User: The target is minor tail protein U from Pasteurellaceae.

Target sequence: MLIHNKIRQEVINFLSGEIEEVTYFHNGLPKILNLDDELPMIAVYLNGAEGQPVTIGNIEWEADLVILTYLPFHQGEAVLDELNEKINQAILFHDFDNFSLTADFNQSYDYEYDTENNAWVSSALTYRVRYQFQTLNHKENANV

Starting binder: SSPFDRLVEEAREFVERYNEAVKEGRLPDEGTRQRLIRMAEDIIERAEAEIAVLRRAGEHKKAEKLERIAAYLQQQAALLRSQ

Predicted starting complex, target first:
Amino acid sequence: MLIHNKIRQEVINFLSGEIEEVTYFHNGLPKILNLDDELPMIAVYLNGAEGQPVTIGNIEWEADLVILTYLPFHQGEAVLDELNEKINQAILFHDFDNFSLTADFNQSYDYEYDTENNAWVSSALTYRVRYQFQTLNHKENANV
Amino acid sequence: SSPFDRLVEEAREFVERYNEAVKEGRLPDEGTRQRLIRMAEDIIERAEAEIAVLRRAGEHKKAEKLERIAAYLQQQAALLRSQ
Repeated sequence: MLIHNKIRQEVINFLSGEIEEVTYFHNGLPKILNLDDELPMIAVYLNGAEGQPVTIGNIEWEADLVILTYLPFHQGEAVLDELNEKINQAILFHDFDNFSLTADFNQSYDYEYDTENNAWVSSALTYRVRYQFQTLNHKENANV
Repeated sequence: SSPFDRLVEEAREFVERYNEAVKEGRLPDEGTRQRLIRMAEDIIERAEAEIAVLRRAGEHKKAEKLERIAAYLQQQAALLRSQ
């Protein structure tokens, strides 16, 4: 859905201005390539989108917004936790244009380790988000 | 400014003071910890009152934002109390 790309890009644009410690930003899940050349990295993706009609011409969607952070393996969890706290604080106060956060705060926080190559350590912050997409009946007048 | 805007601003100030006091994962001294806990508790109490006002006025997005802020502050105050 094109709205998903807008949401991911909006989050990236915001975090790239807020989080100076991170150099690389990825729209969606990063590829299974060697991440050594692209650390520190934040990746943003949406998962599990479900829609419900709420008014004539509007569907309200809910999804998981996932913020993945990858750091060099040897920096460890403490540095990762510090960075994720900064990310969480920034998101907490920001009013996004294309979606809203639900009342659920910090739905989950998971670690993952590159045990094969010892290249990276990662975390996943998950937020529950809500957004609407207008149908044909409410899109616009035919003004092209 | 609105009570909502003031509460959001005070919560930002709490975050700045908390981050300054909890450098590199180290907990602050007892005096600093108690001041931060009191600040968080004061903001939470006033936020809960304002959430009720916002819900009654139909300002549900603002109410949700204060609910998230209050939950965050409750979590930080609990951490500070735990030593």

Advisor: All structures and outcomes here are computed predictions, untested by experiment.

User: Might the R12K, K65R variant be expected to bind more poorly than its parent, the starting binder?

Advisor: Yes, much poorer binding is expected. In the binder's third helix, Lys65 packs against target Phe93 and forms a salt bridge with target Asp95. Arg65 loses both interactions despite keeping the charge, so shape may matter. Lys12, in the first helix, still touches Phe93, but binder Val8 no longer does.

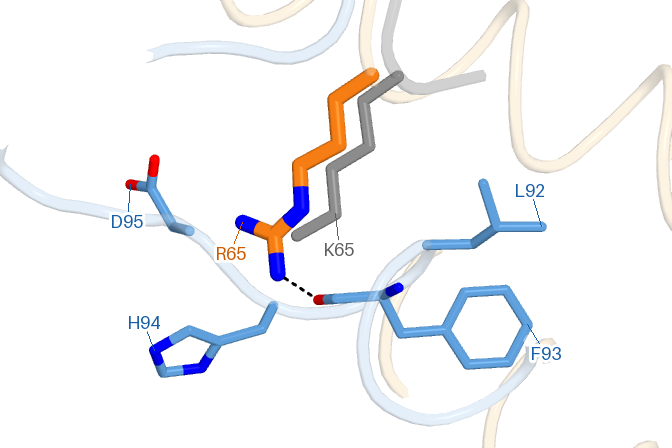
K65R near target Phe93 and Asp95, with the old side chain gray, the new one orange and target residues blue. Only one of the repeated predictions is pictured each time, with dashes for its possible hydrogen bonds; some don't hold up in repeat predictions, and the text doesn't count them.

User: What consequence do K65M and R68H have for binding?

Advisor: Predicted binding becomes weaker. Uncharged Met65 keeps the packing against target Phe93 but loses the backbone hydrogen bond and salt bridge. The shorter His68 gives up Arg68's hydrogen bond to the target's Leu101 backbone. Binder Lys61 picks up target Asp95, apparently without compensating.

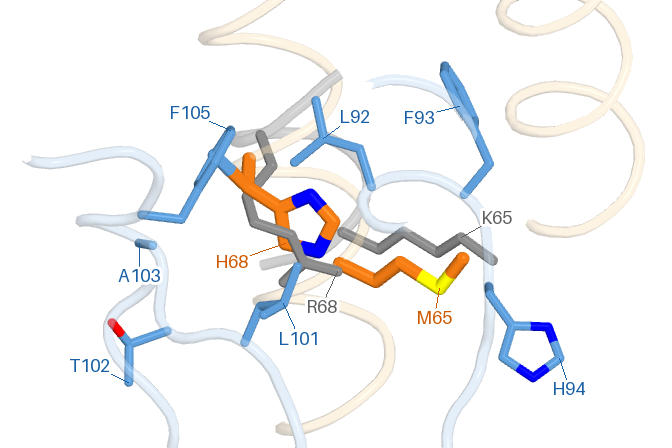
R68H and K65M near target Phe93, Leu101 and Phe105.

User: Are V15I and N19G likely to make the binder stickier?

Advisor: No, likely less sticky. In the first helix, Ile15 keeps valine's contacts with target Gln89 and Phe93. Glycine loses Asn19's hydrogen bond to Gln89 and may also loosen the helix.

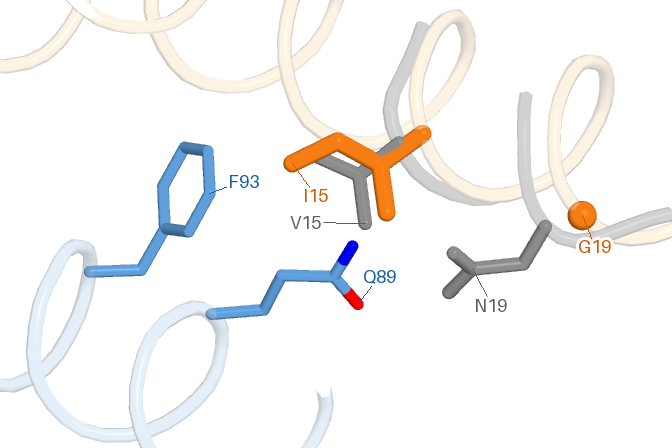
V15I and N19G with target Gln89 and Phe93.

User: Do R12V and Y72A compromise binding relative to the parent?

Advisor: Yes, severely in the prediction, which finds no reliable binding arrangement. The parent's Tyr72, in the third helix, hydrogen-bonds to target Glu85 and Gln89 and lies against Leu92, while its Arg12 covers target Phe93. Smaller side chains probably leave gaps.

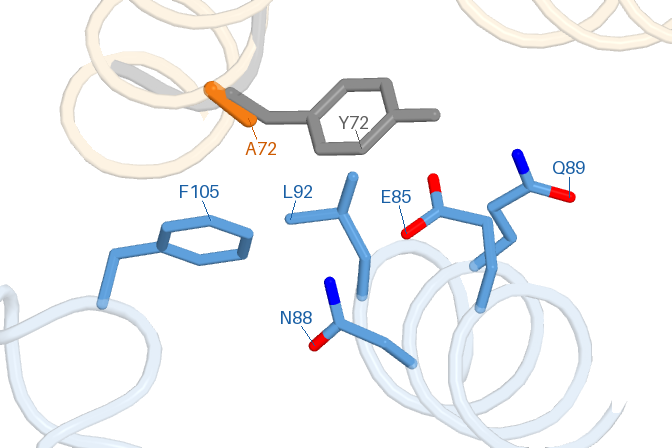
Y72A laid onto the earlier design's pose, near target Glu85, Gln89 and Leu92.

User: Is binding enhanced by the E24G, A71H variant?

Advisor: Yes, predicted binding is enhanced, and this becomes the parent. The contacts don't explain why: Gly24, in a loop, loses a faint contact with target Glu82, and third-helix His71 only grazes target Phe105, as alanine did.

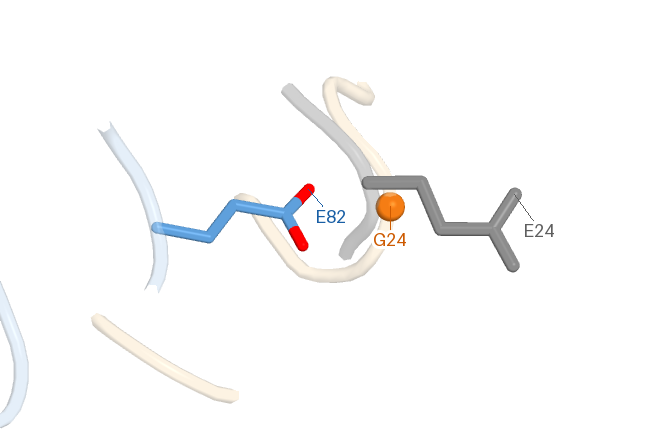
E24G with target Glu82.

User: In what direction, if any, would F4Y and E64N move binding?

Advisor: Upward, as modelled, and both changes carry forward. Position 4 makes no lasting target contact either way. Asn64 gives up glutamate's salt bridge with target Arg130, which therefore seems dispensable. Nearby, binder Arg68 gains a hydrogen bond to the target's Thr102 backbone, and binder His71 settles against target Phe105, which may account for the gain.

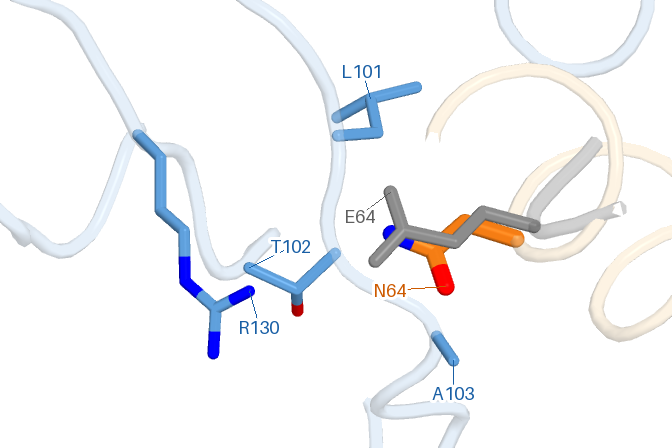
E64N near target Thr102, Ala103 and Arg130.

User: Might the N19S, H71A variant be expected to bind more poorly?

Advisor: Yes, poorer binding is expected. Ser19 preserves the hydrogen bond to target Gln89, but Ala71 loses histidine's ring contact with target Phe105. That loss may contribute, although binder Arg68 now touches Phe105.

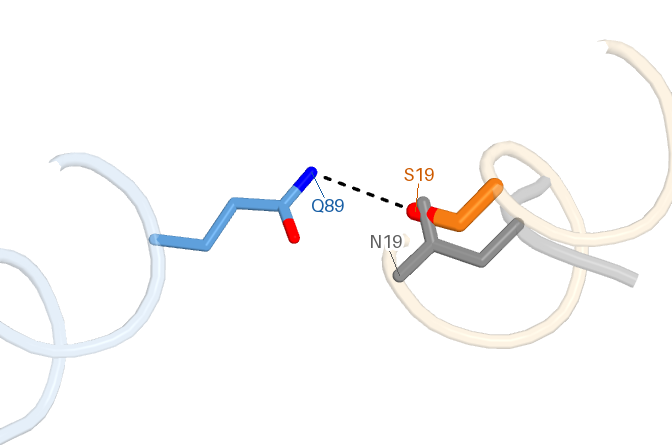
N19S with target Gln89.

User: What consequence do N19Q and K61L have?

Advisor: Computed binding becomes weaker. The longer Gln19 still hydrogen-bonds to target Gln89, while Leu61, in the third helix, only brushes target Ser100, against which lysine rested. Leucine may suit that polar spot less well.

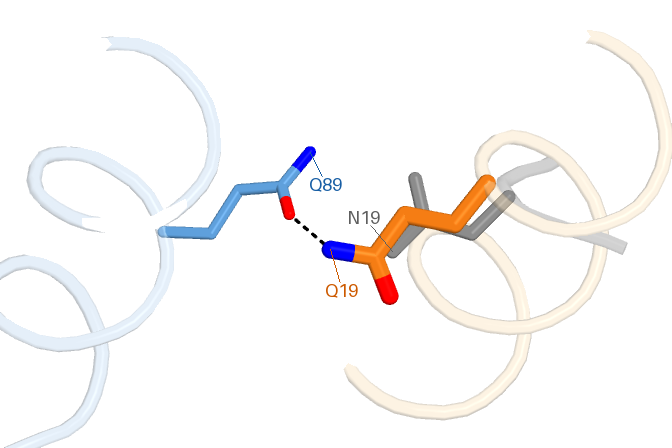
N19Q with target Gln89.

User: Are R12S and Y72D likely to make the binder stickier?

Advisor: No, likely far less sticky, and the predicted placement is uncertain. Serine lacks Arg12's reach over target Phe93. Aspartate removes the ring covering target Leu92 and would bring negative charge near target Glu85, plausibly repelling it.

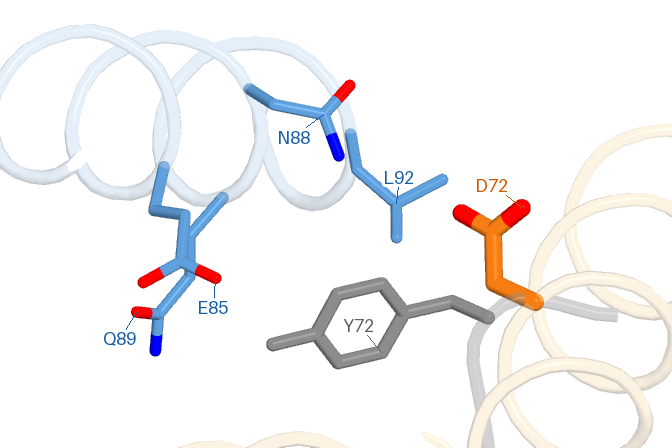
Y72D near target Glu85, Gln89 and Leu92.

User: Do D42N and Q76K compromise binding?

Advisor: No, they are a predicted improvement and join the parent. Gln76, in the third helix, hardly reached target Glu85, whereas the longer, positive Lys76 forms a salt bridge with it. Binder Tyr72 also gains packing against target Gln89. Second-helix position 42 has no stable target contact, making the bridge the likelier cause.

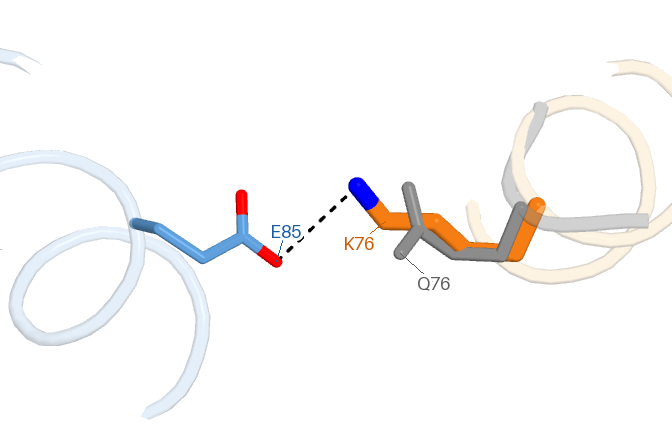
Q76K with target Glu85.

User: Is binding enhanced by the N19T, I69L variant?

Advisor: No, predicted binding is diminished. Thr19 keeps the hydrogen bond to target Gln89, and third-helix Leu69 meets target Leu92 and Phe93 as isoleucine did. The unchanged contacts leave the decline unexplained.

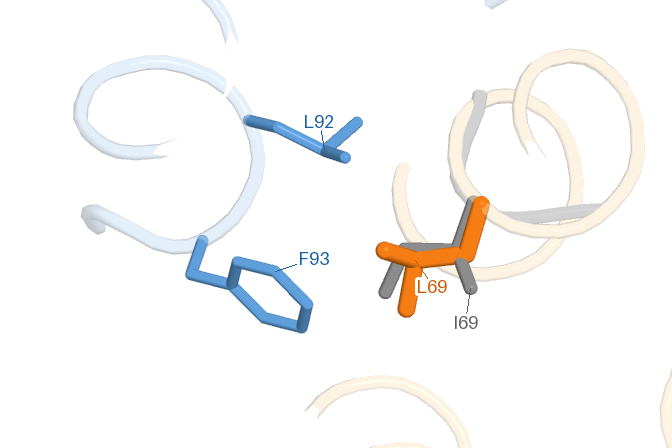
I69L with target Leu92 and Phe93.

User: In what direction, if any, would N19I and K65E move binding?

Advisor: Sharply downward in the prediction, with no dependable docking position. Isoleucine's side chain cannot hydrogen-bond to target Gln89, and Glu65 would face target Asp95 with a like charge, probably turning attraction into repulsion.

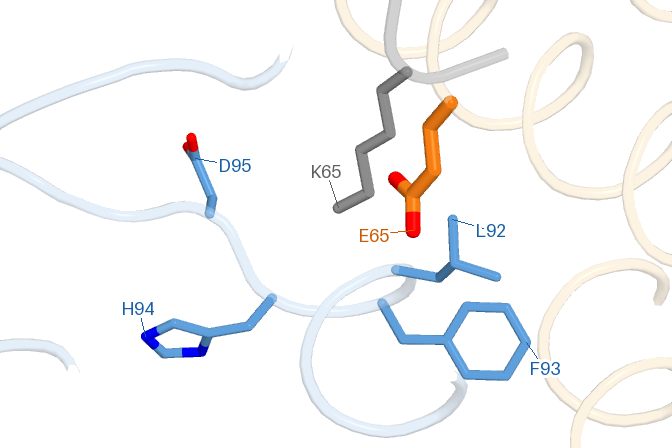
K65E near target Phe93 and Asp95.

User: Might the N19D, H71A variant be expected to bind more poorly?

Advisor: Yes, poorer binding is expected. Asp19 still hydrogen-bonds to target Gln89, and this time Ala71 touches target Phe105. The added charge or alanine's smaller surface could be responsible, but the contacts don't settle it.

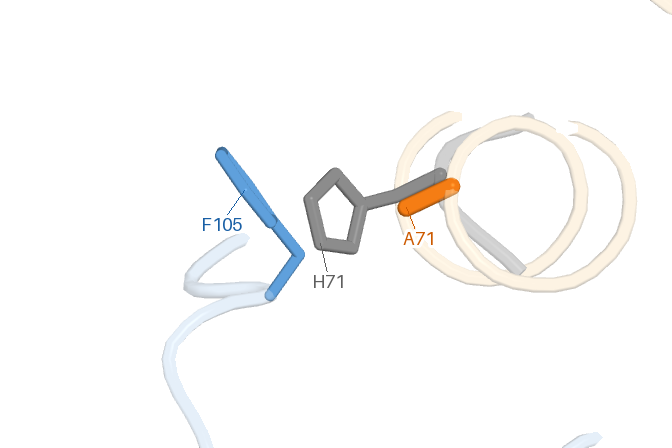
H71A with target Phe105.

User: What consequence do R68L and Y72V have?

Advisor: Predicted binding becomes much weaker. Leu68 loses arginine's hydrogen bonds to the target backbone at Leu101 and Thr102, and Val72 loses tyrosine's to target Glu85 and Gln89. Both touch target Leu92, suggesting that nonpolar packing alone is insufficient here.

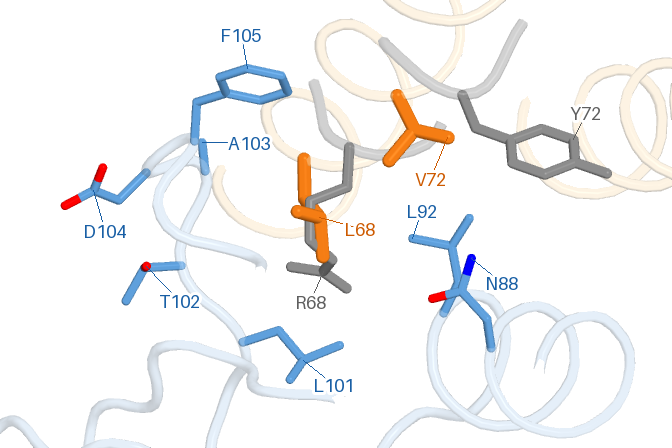
R68L and Y72V near target Leu92, Leu101 and Thr102.

User: Are A11I and K61Q likely to make the binder stickier?

Advisor: No, likely much less sticky. First-helix Ile11 touches target Phe93 as alanine did, while Gln61 loses target Ser100. Binder Asn64, Glu67 and Ile69 also lose contacts, so the bulkier isoleucine may be nudging the binder out of place.

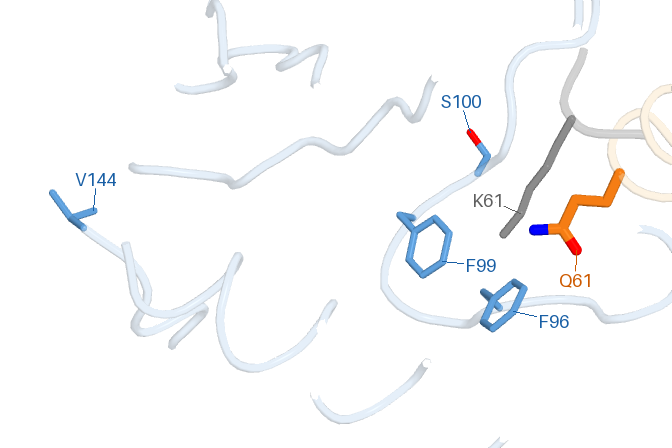
K61Q near target Phe96, Phe99 and Ser100.

User: Do H71A and K76Q compromise binding?

Advisor: Yes, they are predicted to compromise it. Ala71 still touches target Phe105, but Gln76 loses the salt bridge with target Glu85. This fits a useful role for Lys76, though the two reversions cannot be separated.

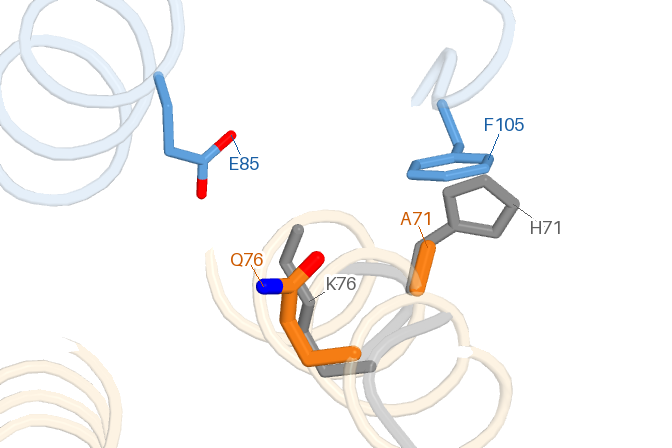
H71A and K76Q with target Glu85 and Phe105.

User: Is binding enhanced by the S2T, A52V variant?

Advisor: No, predicted binding is essentially unaltered, so the parent stays. Neither position 2, in the opening loop, nor position 52, in the second helix, holds a target contact before or after.

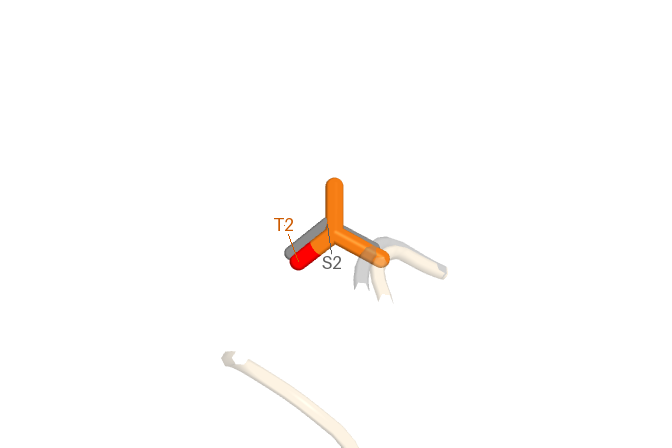
S2T, with no target residue close enough to be drawn.

User: Which design is best overall, and what does this target want?

Advisor: The best carries F4Y, E24G, D42N, E64N, A71H and Q76K. It is predicted to bind far better than the start, with a confidently modelled interface.

Final binder: SSPYDRLVEEAREFVERYNEAVKGGRLPDEGTRQRLIRMAENIIERAEAEIAVLRRAGEHKKANKLERIAHYLQQKAALLRSQ

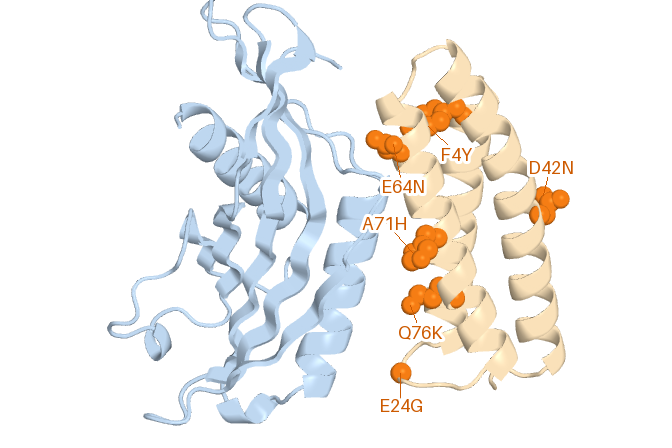
The final complex, with the target pale blue, the binder pale orange and side chains that differ from the start as orange spheres.

Changes came in pairs, so individual preferences are inferences. The predictions favor a snug nonpolar cradle for target Phe93, built from binder Val8, Ala11, Val15, Ile69 and the long stems of Arg12 and Lys65. Around it, they favor lysines at binder positions 65 and 76 opposite target Asp95 and Glu85, and Arg68 bonding to the target backbone at Leu101 and Thr102. Binder Tyr72 supplies both a ring for target Leu92 and a hydroxyl for Glu85 and Gln89. Binder Asn19, Lys61, Asn64 and His71 meet target Gln89, Ser100, Ala103 and Phe105, respectively.

The predictions argue against shrinking binder residues 12 or 72, enlarging 11, placing acids at 65 or 72, and trading the hydrogen-bonding side chains at 19, 65, 68 or 72 for nonpolar ones.